# Fitting a nanobody to a pentapeptide repeat protein

The target is a pentapeptide repeat-containing protein from Gammaproteobacteria: MKNTTAKWRNHDYLASIIDSIDSIVAGRPIIRDADLSGITIGPFAILEQLKTANLFESRISNTDLSYSKISGSANDSSFMNVSFESASLNGALLCRSEIKNCNFSKSKLAINMDDAICEKTDFVKARFAGGSCGVEYGGRRVKFMDCDFTGAVFERVEFRASTFINCIFADAKFKKCDLRGARFEAGVLPLAAQFEDMDIPSQCR

The starting nanobody is: QVQLVESGGGLVQAGGSLRLSCAASGFIVSSVIMYWYRQAPGKEREWVAAISPDGDRTEYADSVKGRFTISRDNAKNTVYLQMNSLKPEDTAVYYCYVIRKEEYWGQGTQVTVSA

Folding the sequences together gives this model.
């Protein structure tokens, strides 16, 4: 369902997710098998009790968070088989988090993810965007394993000392990024033409 | 580098008003969510207000709704908290807050409301 406004007025739907909402409000949520698509977490949330909430130290699995808007910390979290399709995590923190078998296609990822580990995760047409003041956001020492970045856009972000193992970069673009120390292993390398207005990693020249 | 500098705190009698300022540098205040928090002695830091980048939406904690107003001046890259009808319960250190590459807090400014 692409239009999520109607379901957030539906009494039966809200009742079906109350345990998940209570878990988020309590902090350090543990959520399994939930449909939370379209949820907003942070000060602009529709649900009053979520306005001061975040996903810090969360453990979330088999859950639909597509089209969500998530702000605040999600540091030190575990996401397994979670959809963030078309979600906005702009301004969120995902440092030291584990992300496995997740879907971030078409997501907005102006995020900091230092020391995160992403495995078997879809970033098709995702946007890793920096801020207005040059290179901002991204992540240092991030490990991406078996991830798909087809059509993804990286603009004014850093991934210093990060490793991309067996990843797909078809039609991906890197513009004005800082990739010093990044390594590309075991997969097809990005082509030199995919880098714009930045130093091209030596492996990709 | 991100810096947040609060000012405008002080001693005021109950029923009075103060305006807090948060001068920001290293980012543009209209590009992110900006927050005010406060911490009373012996209590946990609590959210007070937030202002959105894209809709000029503002939100407030229930304890301050109707009395406090968050606003911004983009030309000065500054966020404000106008505090009216102050109560002794509003006594706290007030902090400006933003999430960019990490969490950034200002140094805080003390507001003391006397009976």
């Amino acid at each position: 369902m692409k239009n999520t406004t109607a379901k957030w007025r539906n009494h039966d739907y809200l009742a079906s997710i109350i345990d998940s909402i209570d878990s988020i409000v309590a902090g350090r949520p543990i959520i399994r098998d939930a449909d939370l698509s379209g949820i907003t977490i942070g000060p602009f949330a529709i649900l009053e009790q979520l306005k001061t909430a975040n996903l810090f130290e969360s453990r979330i699995s088999n859950t639909d968070l597509s089209y969500s808007k998530i702000s605040g910390s999600a540091n030190d979290s575990s996401f397994m088989n979670v959809s963030f399709e078309s979600a906005s995590l702009n301004g969120a923190l995902l440092c030291r988090s584990e992300i496995k078998n997740c879907n971030f296609s078409k997501s907005k990822l102006a995020i900091n993810m230092d020391d995160a580990i992403c495995e078997k995760t879809d970033f098709v047409k995702a946007r890793f965007a920096g801020g207005s003041c040059g290179v901002e956001y991204g992540g240092r020492r991030v490990k991406f394993m078996d991830c798909d970045f087809t059509g993804a856009v990286f603009e004014r972000v850093e991934f210093r000392a990060s490793t991309f193992i067996n990843c797909i970069f078809a039609d991906a673009k890197f513009k004005k990024c800082d990739l010093r120390g990044a390594r590309f292993e075991a997969g097809v390398l990005p082509l030199a033409a995919q880098f714009e207005d930045m130093d091209i990693p030596s492996q990709c020249r | 580098q991100v810096q947040l500098v609060e000012s405008g705190g002080g001693l005021v009698q109950a029923g009075g008003s103060l305006r807090l300022s948060c001068a920001a540098s290293g980012f543009i205040v209209s590009s992110v969510i900006m927050y005010w928090y406060r911490q009373a002695p012996g209590k946990e830091r609590e959210w007070v207000a937030a202002i959105s980048p894209d809709g000029d939406r503002t939100e407030y904690a229930d304890s301050v709704k109707g009395r406090f107003t968050i606003s911004r001046d983009n030309a000065k890259n500054t966020v404000y908290l106008q505090m009216n009808s102050l109560k002794p319960e509003d006594t706290a250190v007030y902090y400006c807050y933003v999430i960019r590459k990490e969490e950034y807090w200002g140094q805080g400014t003390q507001v003391t409301v006397s009976a």

The site on the target consists mostly of loops, including P43 and F44, L93, N112 and a stretch from G131 to Y137. The target's E48 and K51 add charged side chains in helical positions.

Structures and changes in binding alike come from computer prediction, not laboratory measurement. Residues are numbered sequentially along each chain, not by an antibody scheme. Each variant edits the working design, the best nanobody so far, in its binding loops: CDR1, CDR2 and CDR3.

## The CDR3 loop

The first variant combines K101A and E102D, removing a positive charge and shortening an acidic side chain. The starting nanobody cannot be placed reliably on the target, so neither old residue has contacts to describe.

The result is a better predicted binder and becomes the working design. A101 forms a backbone hydrogen bond to the target's N112, while D102 grazes the target's L93. Shorter side chains may let the loop settle closer, but neither edit can take the credit alone.

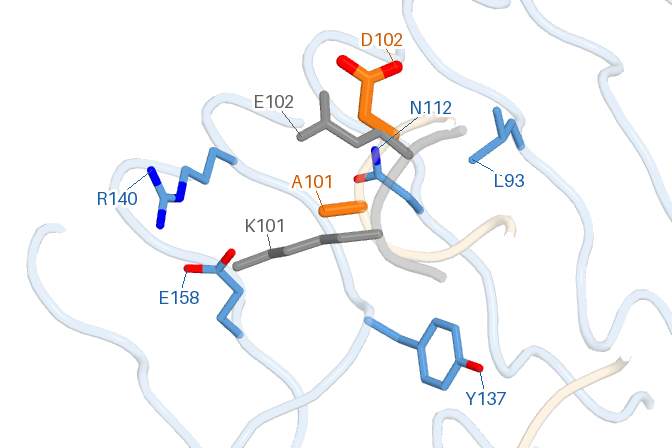
K101A and E102D near target residues L93, N112 and Y137, with old side chains in gray, new ones in orange and the target's residues in blue. In every panel, a dashed line is a polar contact in that particular model; a bond that most other predictions lack is treated as absent in the text.

## CDR1 and CDR2 against the target's loops

In CDR2, S52R replaces a serine that rests against the target's F44. This is a far poorer predicted binder, with no dependable pose. A long, charged arginine may not fit where serine sits beside the ring, so S52 stays.

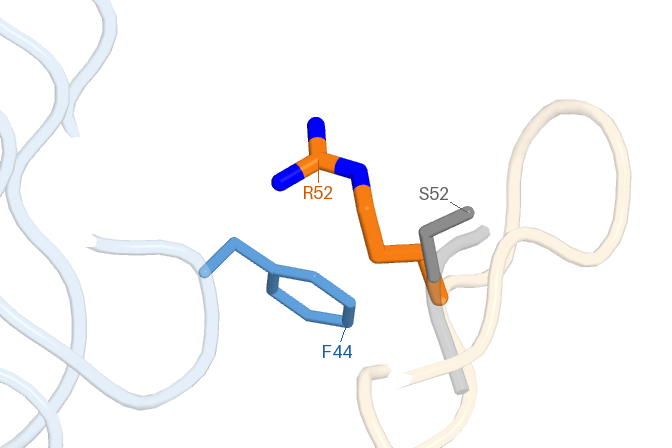
S52R beside the target's F44.

S31L changes a CDR1 serine that lightly brushes the target's G131, E136 and Y137. The variant is a poorer predicted binder, and its placement is uncertain. Leucine's side chain cannot form hydrogen bonds, which may suit this fairly polar patch badly.

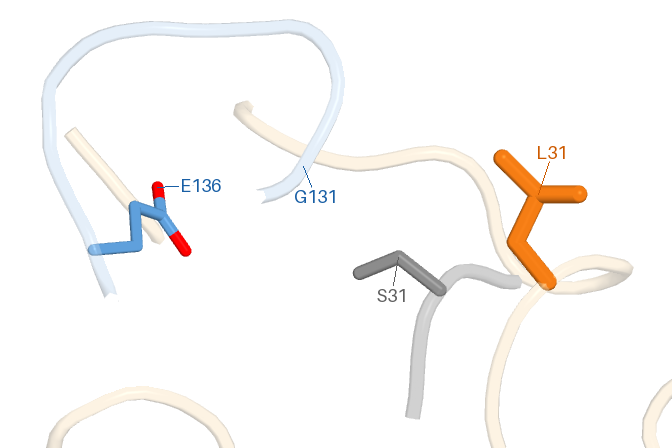
S31L with the target's G131 and E136.

Next door, V32I adds one carbon to a valine that just reaches the target's Y137. It too gives a poorer predicted binder, without a clear pose. There may be little spare room here, though valine's faint contact does not establish that.

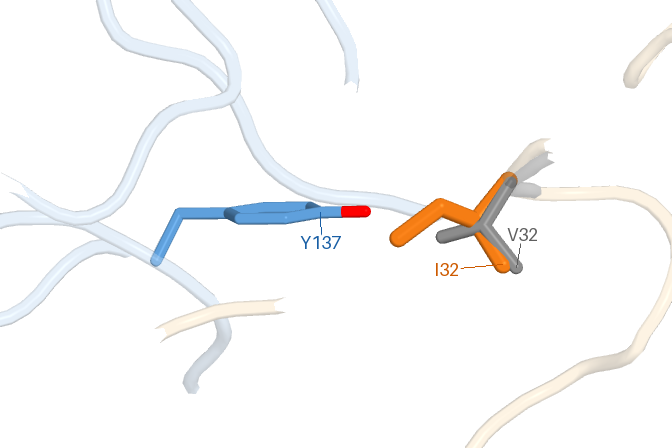
V32I near the target's Y137, with the variant laid onto the working design's pose.

S31L returns together with Y35L, pairing an edit near the target's G131, E136 and Y137 with one at a tyrosine that lies against the target's P43. The combination is a far poorer predicted binder and cannot be positioned reliably. Since S31L alone costs less, the extra loss suggests that Y35 matters, perhaps because aromatic rings pack well against proline.

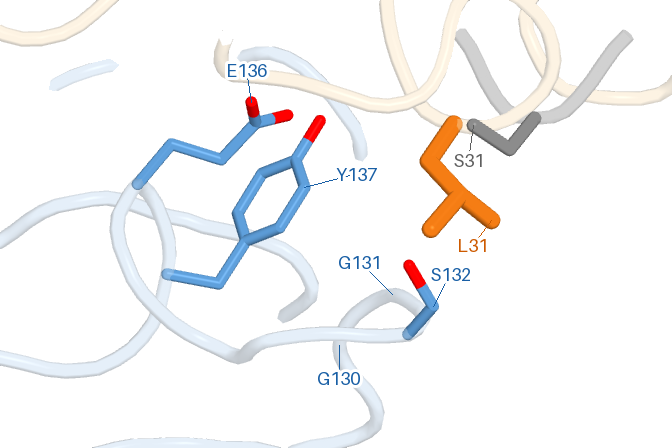
S31L from the paired variant, with target residues G130, G131, S132, E136 and Y137.

S31A simply removes the hydroxyl from that same serine at the edge of the target's G131, E136 and Y137. A poorer predicted binder results, again with an unresolved pose. With both small and large nonpolar replacements falling short, polarity looks more relevant than size.

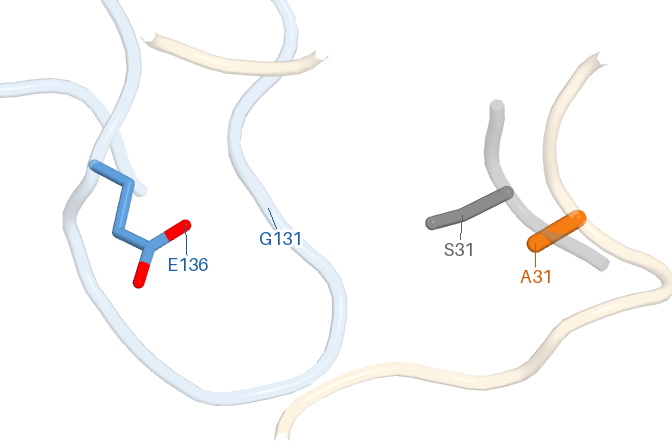
S31A with the target's G131 and E136.

Back in CDR2, S52V puts a branched, hydrophobic residue in place of the serine touching the target's F44. The variant is a far poorer predicted binder and yields no trustworthy contacts. Valine might seem a natural partner for phenylalanine, but this result and S52R suggest that the position needs serine's small size, its hydroxyl or both.

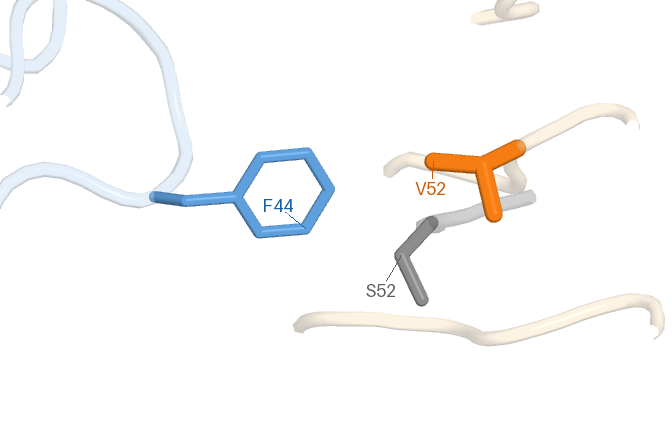
S52V beside the target's F44.

V32W introduces a large aromatic side chain where valine skims the target's Y137. This makes a far poorer predicted binder, with no settled pose. Isoleucine hurts and tryptophan hurts more, consistent with added bulk disturbing the loop or its approach to the target.

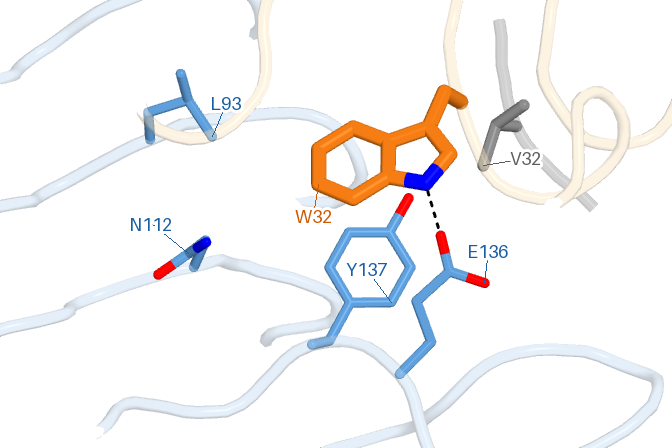
V32W among the target's L93, N112, E136 and Y137.

F27Y adds a hydroxyl to a CDR1 phenylalanine in marginal contact with the target's E136. It is a far poorer predicted binder whose position is unclear. That slight contact does not explain so large a loss.

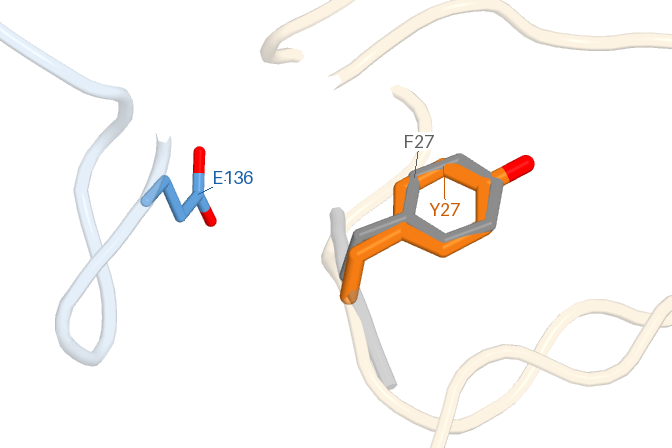
F27Y near the target's E136, with the variant laid onto the working design's pose.

R57Q neutralizes a CDR2 arginine that leans on the target's F44 but also sits near the target's positively charged K69. The outcome is a poorer predicted binder with no reliable placement. Arginine's packing on the ring may be worth more than any relief from repulsion. The working design still carries only K101A and E102D.

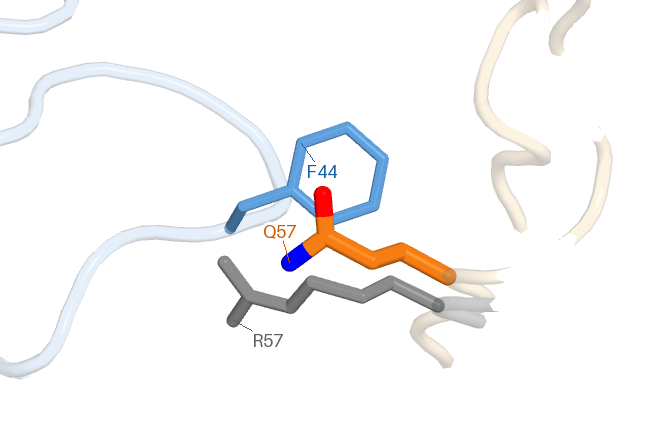
R57Q beside the target's F44.

## Along the target's G131 to Y137 stretch

S31E puts a longer, acidic side chain in place of the serine that brushes the target's G131, E136 and Y137. This variant is a far better predicted binder and becomes the working design.

E31 forms hydrogen bonds with both the backbone and the side chain of the target's S132. Elsewhere, the nanobody's R100 gains packing against the target's Y137. Glutamate probably supplies reach that serine lacks, along with hydrogen bond acceptors that alanine and leucine cannot offer.

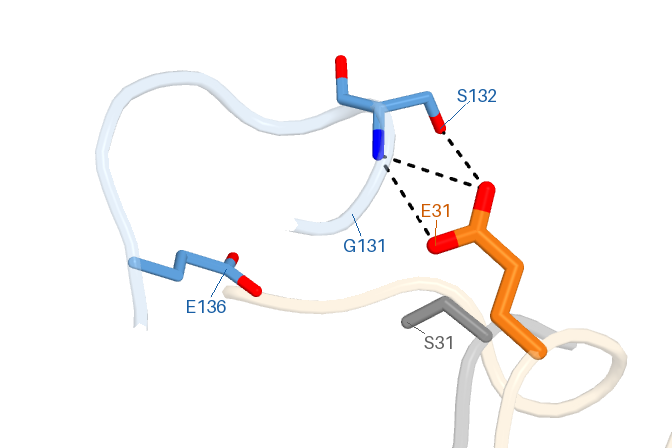
S31E with the target's G131, S132 and E136.

The next variant pairs I33L in CDR1 with R100S in CDR3. I33 sits against the target's F44. R100 lies across the target's E136 and Y137, making a salt bridge to the first and a hydrogen bond to the second.

Together the edits give a far poorer predicted binder and are dropped. L33 contacts the target's P43 and F44, while S100 hydrogen-bonds to the target's E136 and still meets Y137. Lost bulk at position 100 or altered branching at position 33 could be responsible, but the two effects cannot be separated.

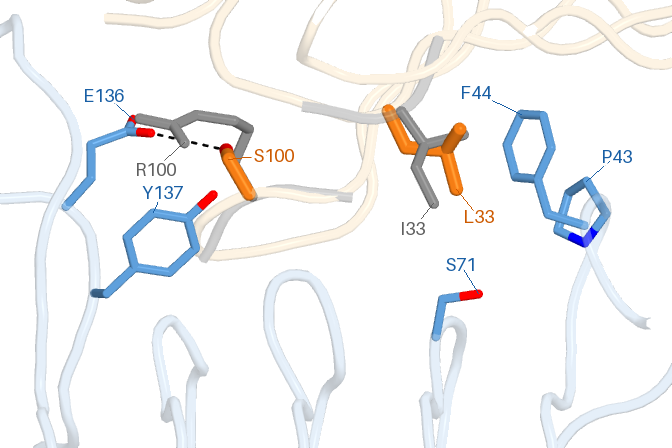
I33L and R100S with target residues P43, F44, E136 and Y137.

E31D shortens the glutamate bonded to the target's S132, while E103H replaces a CDR3 glutamate resting on the target's L93. This pair is also a far poorer predicted binder, so both glutamates stay.

D31 keeps the hydrogen bonds to S132 and touches the target's G131, but its negative charge now lies close to the target's E136. H103 still meets L93. Repulsion from the shorter acid is a plausible cause, although the histidine may contribute as much or more.

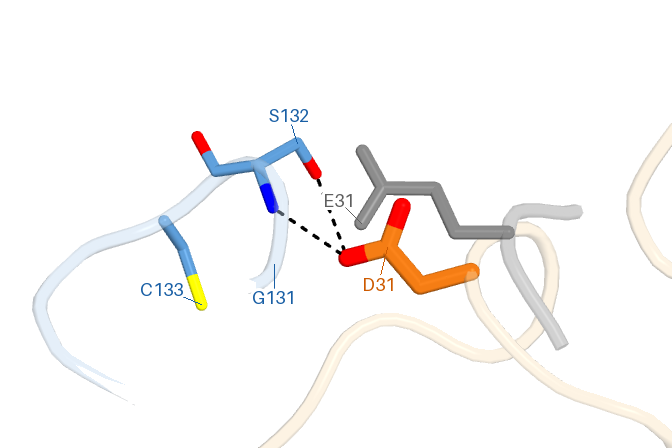
E31D with the target's G131, S132 and C133.

R100Y puts an aromatic ring in place of the arginine that forms a salt bridge with the target's E136 and a hydrogen bond with its Y137. The variant is a better predicted binder and takes over as the working design.

Y100 loses both polar interactions but still packs against both target residues, and the nanobody's A101 now rests on Y137 as well. The salt bridge is evidently dispensable in the model, and a broad packing surface may matter more here than charge.

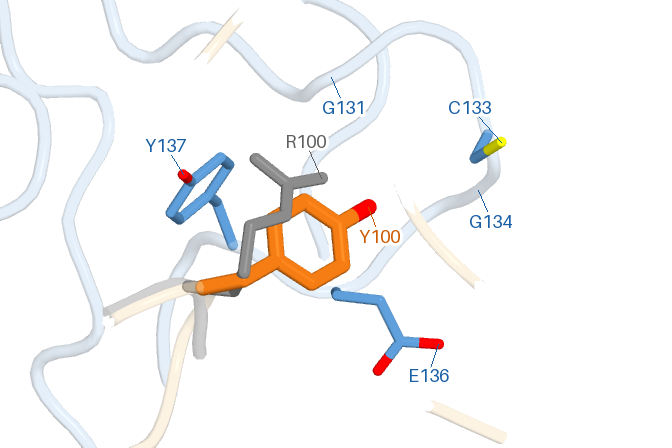
R100Y with target residues G131, C133, G134, E136 and Y137.

I28A trims a CDR1 isoleucine that lies against the target's C133. The result is a comparable predicted binder, and the working design keeps I28. A28 only grazes the target's S132 and C133, suggesting that isoleucine's packing adds little.

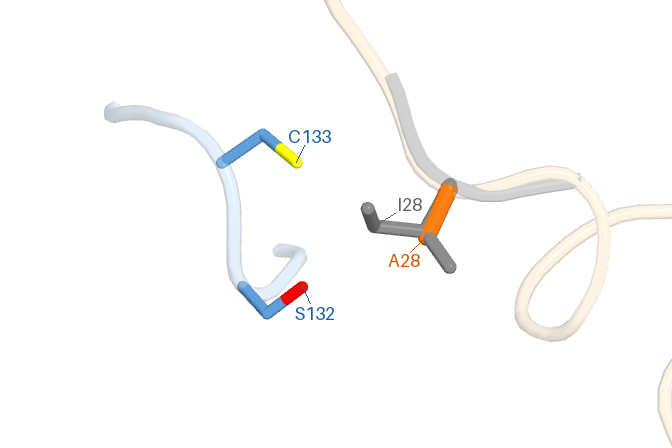
I28A beside the target's S132 and C133.

## The whole interface

The best design carries S31E, R100Y, K101A and E102D. It is a far better predicted binder than the starting nanobody, with a confidently modelled interface.

Its sequence is: QVQLVESGGGLVQAGGSLRLSCAASGFIVSEVIMYWYRQAPGKEREWVAAISPDGDRTEYADSVKGRFTISRDNAKNTVYLQMNSLKPEDTAVYYCYVIYADEYWGQGTQVTVSA

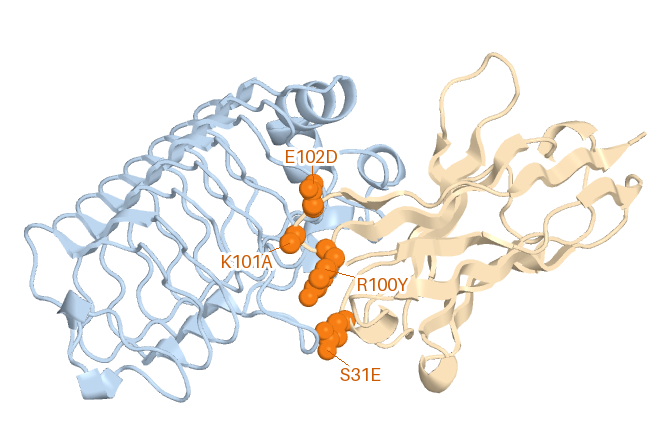
The final complex, with the target in pale blue, the nanobody in pale orange and the side chains that differ from the start as orange spheres.

Along the target's G131 to Y137 stretch, the predictions favor glutamate at binder position 31 to reach the target's S132, and tyrosine at position 100 to cover the target's E136 and Y137. The binder's A101 and D102 are favored as a pair, with A101 making a backbone hydrogen bond to the target's N112. Nearby, the binder's I99 and E103 meet the target's L93, while position 28 tolerates a smaller side chain.

Around the target's P43 and F44, the predictions favor keeping the binder's aromatic Y35, small S52 and long R57, and, less certainly, its hydrophobic I33. The binder's W47 and A50 also pack there, and its E59 and K65 form salt bridges with the target's K51 and E48 respectively, though no variant tests these.

The predictions argue against nonpolar replacements at binder position 31, extra bulk at 32 or 52, and a hydroxyl on F27. They also disfavor I33L with R100S and E31D with E103H, at least as pairs.